# Designing a nanobody against a Paraburkholderia serine acetyltransferase

The starting design was a 121-residue nanobody set against a patch of loops on Paraburkholderia serine acetyltransferase. All structures and outcomes here are unverified predictions from a model, not measurements.

Target sequence: MSLWTRAKLCLIDNPRGSMMVGLYRLAHQASVKKRGLSGFNLIWAVPVLLGYKYLTELVLGYEIPAATKIGQGFRIHHGYGIVINKHAIFGKNVDIRHGVTVGCKMLTDGTQGPSPVIEDDVELGANSVIIGGITIGQGAKIGAAAVVTRDVPPRAVMIGNPARQIR

Starting nanobody: QVQLVETGGGSVQAGDSLTLSCAASERTISKYVMGWYRQVPGKEREPVAALLSRFGYTNYADSVEGRFTISRDNAKNTMYLRMSSLKPEDTAVYYCAAREFGGGDADYDYWGQGTQVTVSS

Numbering runs sequentially along each chain, without an antibody scheme. CDR2 lay across target I89, V117 and E119, CDR3 met target G133, R150 and D151, and the framework touched target H87, L107 and T108. Each step mutated the reference, meaning the best nanobody so far, and was compared with it.

## Step 1: F55->K

F55 in CDR2 only grazed target E119. With lysine there, computed binding went up. K55 lay against E119 and formed a salt bridge, so a positive charge probably suited this acidic spot better than an aromatic ring. This became the reference.

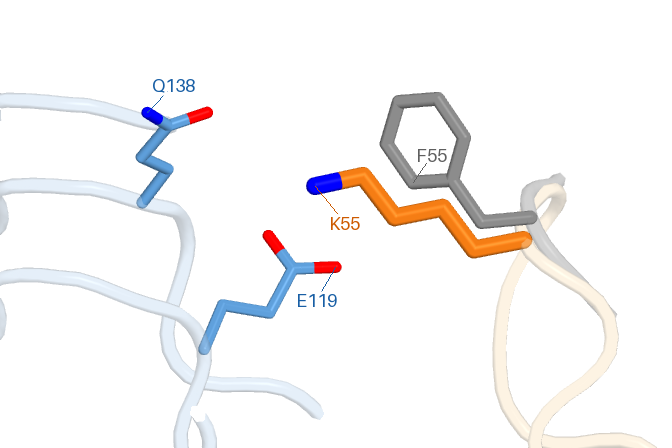
F55->K near target E119 and Q138, with the old side chain gray, the new one orange and target residues blue. Dashes in these pictures mark polar contacts in a single prediction; only those that persist from model to model count as bonds in the text.

## Step 2: Y57->L + N59->K + F101->H + G102->Q

In CDR2, Y57 rested on target I89 and V117, while N59 hydrogen-bonded to the backbone of target H87 and S115. In CDR3, F101 and G102 contacted target D151. The set was predicted to be very harmful. No reliable pose emerged, leaving the responsible mutation unclear.

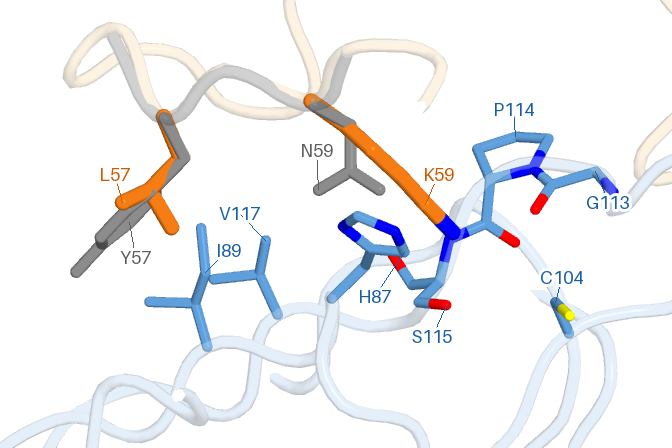
N59->K and Y57->L laid onto the earlier pose, near target H87, I89, P114, S115 and V117.

## Step 3: G103->R

G103 in CDR3 shared a backbone-to-backbone hydrogen bond with target D151. Arginine was strongly disfavored by the calculation, which could not place the binder with confidence. The loop may need glycine's small size or flexibility to approach so closely.

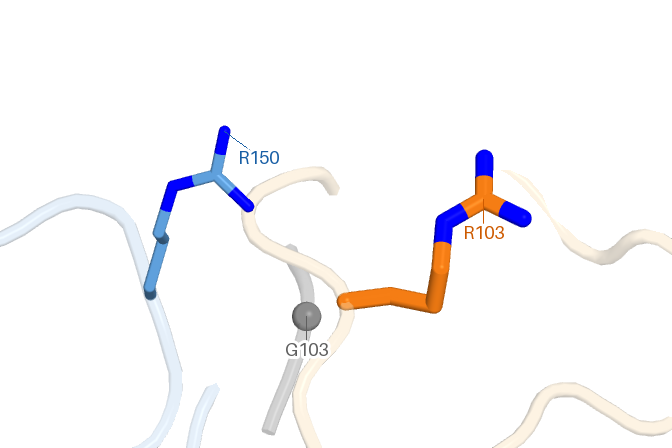
G103->R beside target R150.

## Step 4: N59->W + D109->A

N59 bonded to the backbone of target H87 and S115 and touched P114. The binder's D109, in CDR3, had no lasting contact. The modelled interaction got stronger, and both mutations were kept.

W59 lay against target H87, G113 and P114, while A109 stayed clear. Covering that loop with a broad ring probably outweighed the lost hydrogen bonds, although the two mutations were not separated.

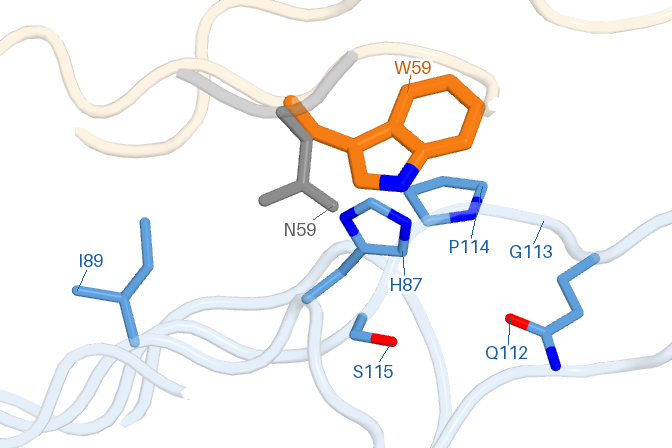
N59->W among target H87, I89, G113, P114 and S115.

## Step 5: T58->H + G102->Y + G103->L + G104->S

T58 in CDR2 brushed target I89. In CDR3, G102 and G103 made backbone bonds to target D151, and G104 skimmed I134, T149 and R150. Computed binding went down sharply.

Y102 reached target E119, T135 and P153, and S104 bonded to R150 through backbone. However, the pose shifted, L103 hardly met D151, and binder L52 and D105 lost packing against target G133 and G132. Filling out the glycine stretch probably displaced the loop.

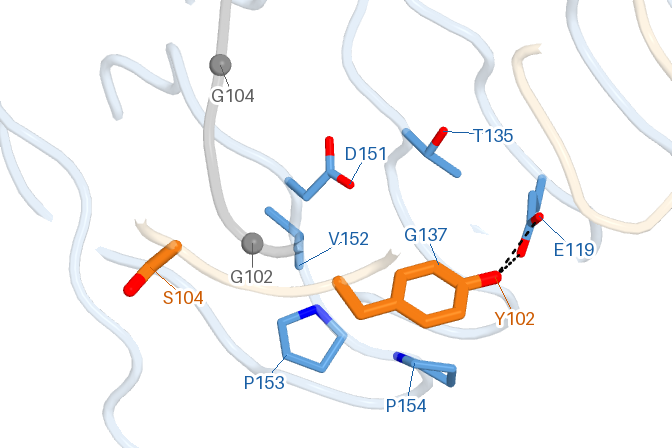
G102->Y and G104->S with target E119, T135, D151, P153 and P154.

## Step 6: S53->E

S53 in CDR2 sat against target T135. Glutamate was predicted to be harmful. It kept that contact but brought a negative charge close to target E119. Repulsion is the likely cause, even though binder K55 re-formed its salt bridge with E119 in this model.

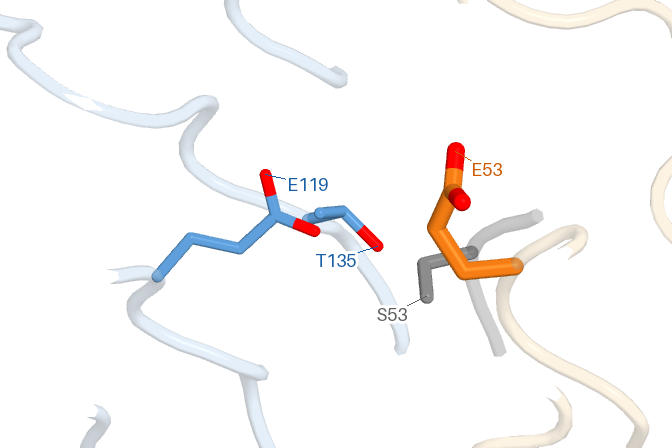
S53->E next to target E119 and T135.

## Step 7: L52->I + Y57->V + E100->P + F101->I

In CDR2, L52 touched target V117 and G133, and Y57 touched I89 and V117. In CDR3, F101 leaned on target D151, which E100 only grazed. The modelled interaction got weaker.

I52 and V57 kept those partners, and I52 added target P114 and I134. But I101 mostly left D151, and binder W59 and D62 lost their contacts with target H87. The branched side chains may have seated the binder differently.

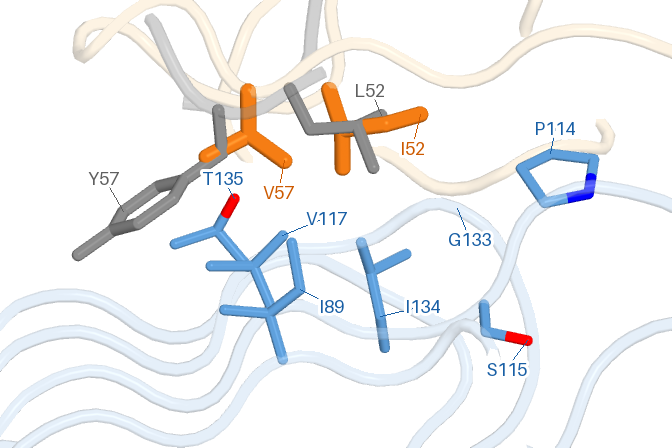
L52->I and Y57->V against target I89, P114, V117, G133 and I134.

## Step 8: R99->N

R99 in CDR3 formed a salt bridge with target D151 and a hydrogen bond to the G133 backbone. The swap was predicted to be severely damaging, and no dependable pose remained. Short, neutral asparagine presumably could not span both partners.

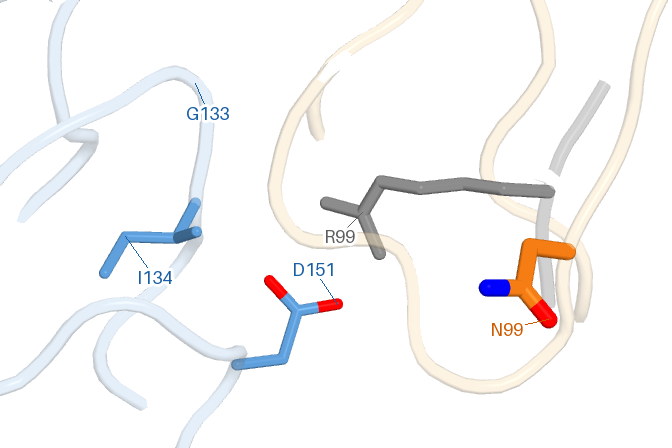
R99->N with target G133, I134 and D151.

## Step 9: K55->T + W59->N + F101->Y + G103->S

K55 touched target E119, W59 covered H87, G113 and P114, and F101 and G103 met D151. The calculation heavily disfavored this combination and gave no trustworthy pose. Losing the lysine, the tryptophan or the glycine could each have contributed.

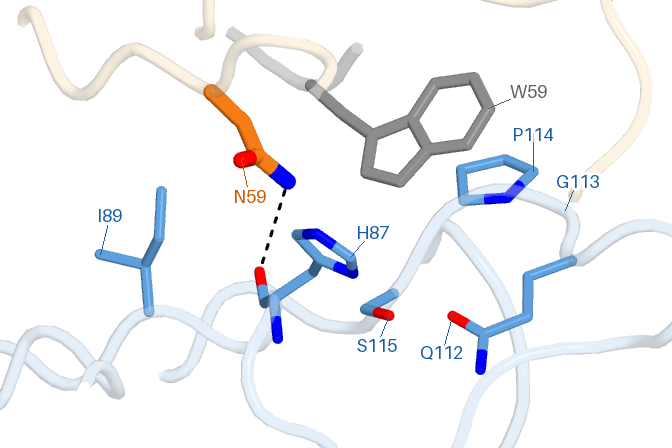
W59->N near target H87, G113, P114 and S115.

## Step 10: R54->L + R99->Y + G104->D + D107->L

R54 in CDR2 brushed target P154, and G104 skimmed I134, T149 and R150. R99 and D107 in CDR3 formed salt bridges with target D151 and R150, respectively. Computed binding went far down, and the binder's placement became uncertain. Removing both charge pairs was a plausible cause, especially given step 8.

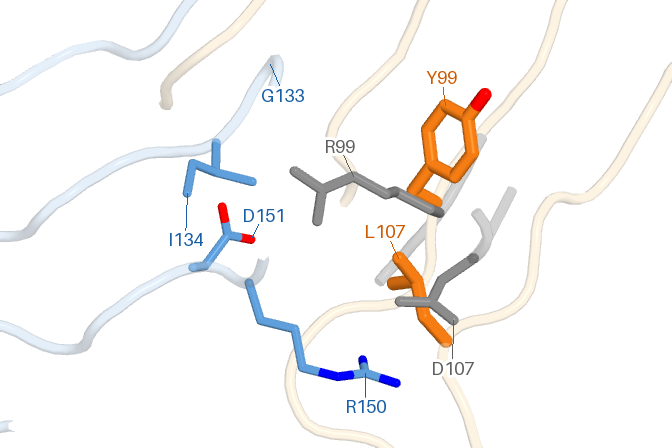
R99->Y and D107->L laid onto the earlier pose, with target G133, I134, R150 and D151.

## Step 11: L52->T + K55->R + W59->N + D107->N

L52 contacted target V117 and G133, K55 met E119, W59 covered H87, G113 and P114, and D107 paired with R150. The modelled interaction got much weaker.

R55 gained a salt bridge to target D120 and a hydrogen bond to Q138. However, T52 kept only V117, N59 touched only I89, N107 lost R150, and binder G103 lost its bond to D151. The new polar contacts apparently could not offset such widespread losses.

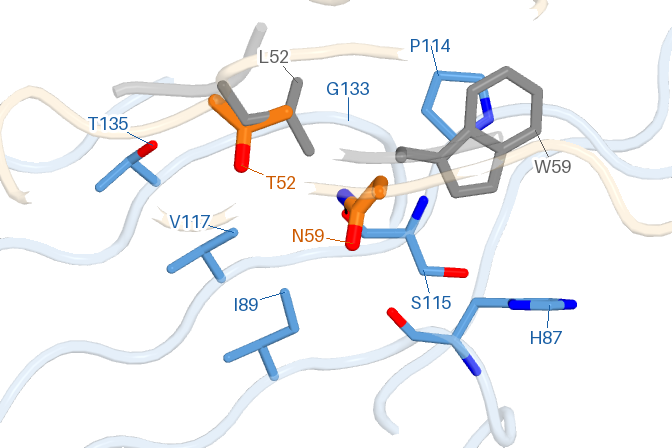
W59->N and L52->T with target H87, I89, P114, V117 and G133.

## Step 12: R54->E + F101->P + A106->D + D107->T

R54 grazed target P154, F101 rested on D151, A106 in CDR3 had no stable partner, and D107 paired with R150. This set was predicted to be advantageous and became the reference.

D106 took over the salt bridge to target R150, and binder K55 regained its bridge to E119. P101 and T107 made only glancing contacts, and E54 made no lasting one. Position 106 may present the acid better, and proline may stiffen CDR3, but neither effect was isolated.

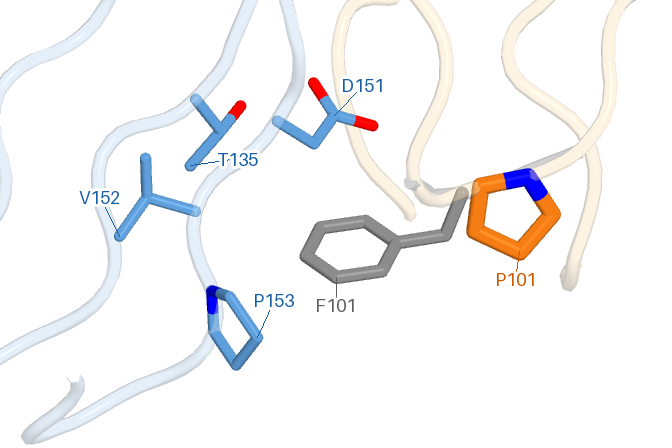
F101->P near target T135, D151, V152 and P153.

## Step 13: K55->R + W59->N

K55 was paired with target E119, and W59 lay on H87, G113 and P114. Together, the mutations were predicted to be very harmful. R55 merely brushed target E119, D120 and Q138, while N59 touched P114 and bonded to the S115 backbone. Losing the salt bridge and the broad ring probably outweighed that bond.

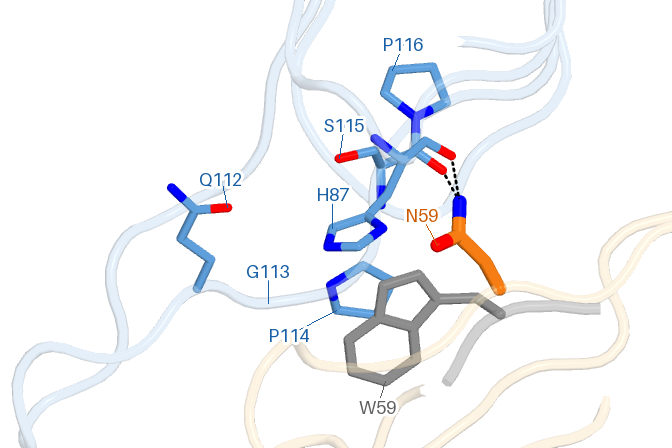
W59->N beside target H87, G113, P114 and S115.

## Step 14: D106->Y

D106 held the salt bridge to target R150. Computed binding went down steeply with tyrosine, which lay against target K105 instead. With position 107 already neutral, R150 had no acidic partner left, which likely explains the drop.

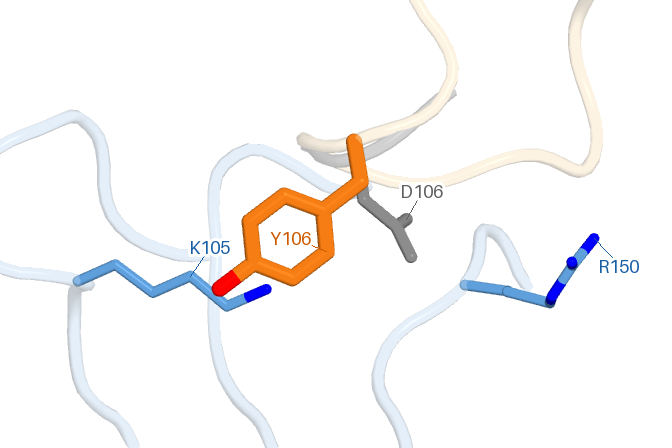
D106->Y with target K105 and R150.

## Step 15: S53->F + K55->L + R99->K + T107->I

S53 and T107 lightly touched target T135 and R150, while K55 and R99 formed salt bridges with target E119 and D151. The calculation strongly disfavored the set and found no convincing pose. Leucine removed one charge pair, and lysine may not reproduce arginine's double contact, but the blame could not be assigned.

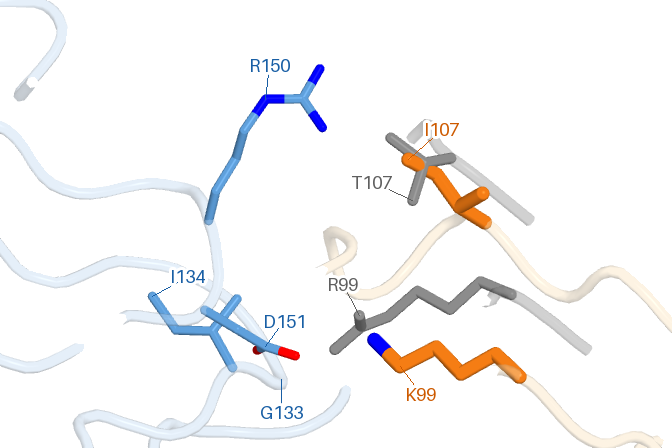
R99->K and T107->I near target G133, I134, R150 and D151.

## The resulting design

The best design came from step 12 and carried R54->E + F55->K + N59->W + F101->P + A106->D + D107->T + D109->A. Its modelled interaction was much stronger than the starting design's, with a confidently predicted interface.

Final nanobody: QVQLVETGGGSVQAGDSLTLSCAASERTISKYVMGWYRQVPGKEREPVAALLSEKGYTWYADSVEGRFTISRDNAKNTMYLRMSSLKPEDTAVYYCAAREPGGGDDTYAYWGQGTQVTVSS

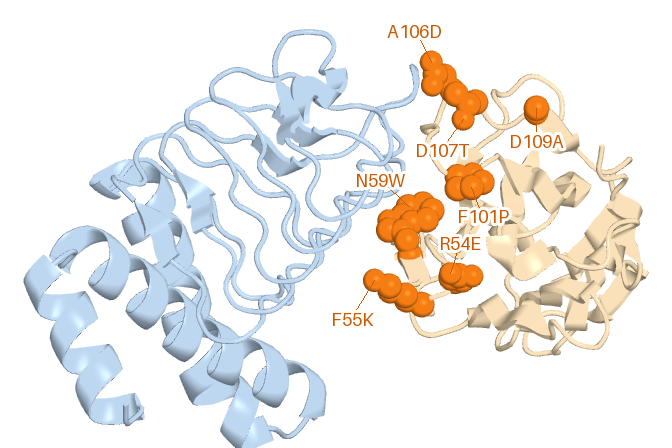
The final complex, with the target pale blue, the binder pale orange and side chains that differ from the start as orange spheres.

## What the target wants from a binder

The predictions favored three charge pairs: binder K55 with target E119, R99 with target D151, and D106 with target R150. They also favored glycine at binder 103, whose backbone bonded to D151 alongside that of G102.

On the CDR2 side, the preferred design used large nonpolar or aromatic side chains: L52 and Y57 over target V117, and W59 over target H87, G113 and P114. That evidence came from combined mutations and was less direct.

The calculations argued against an acid at binder 53 near target E119, bulk at 103, replacing R99, and leaving target R150 without an acidic partner.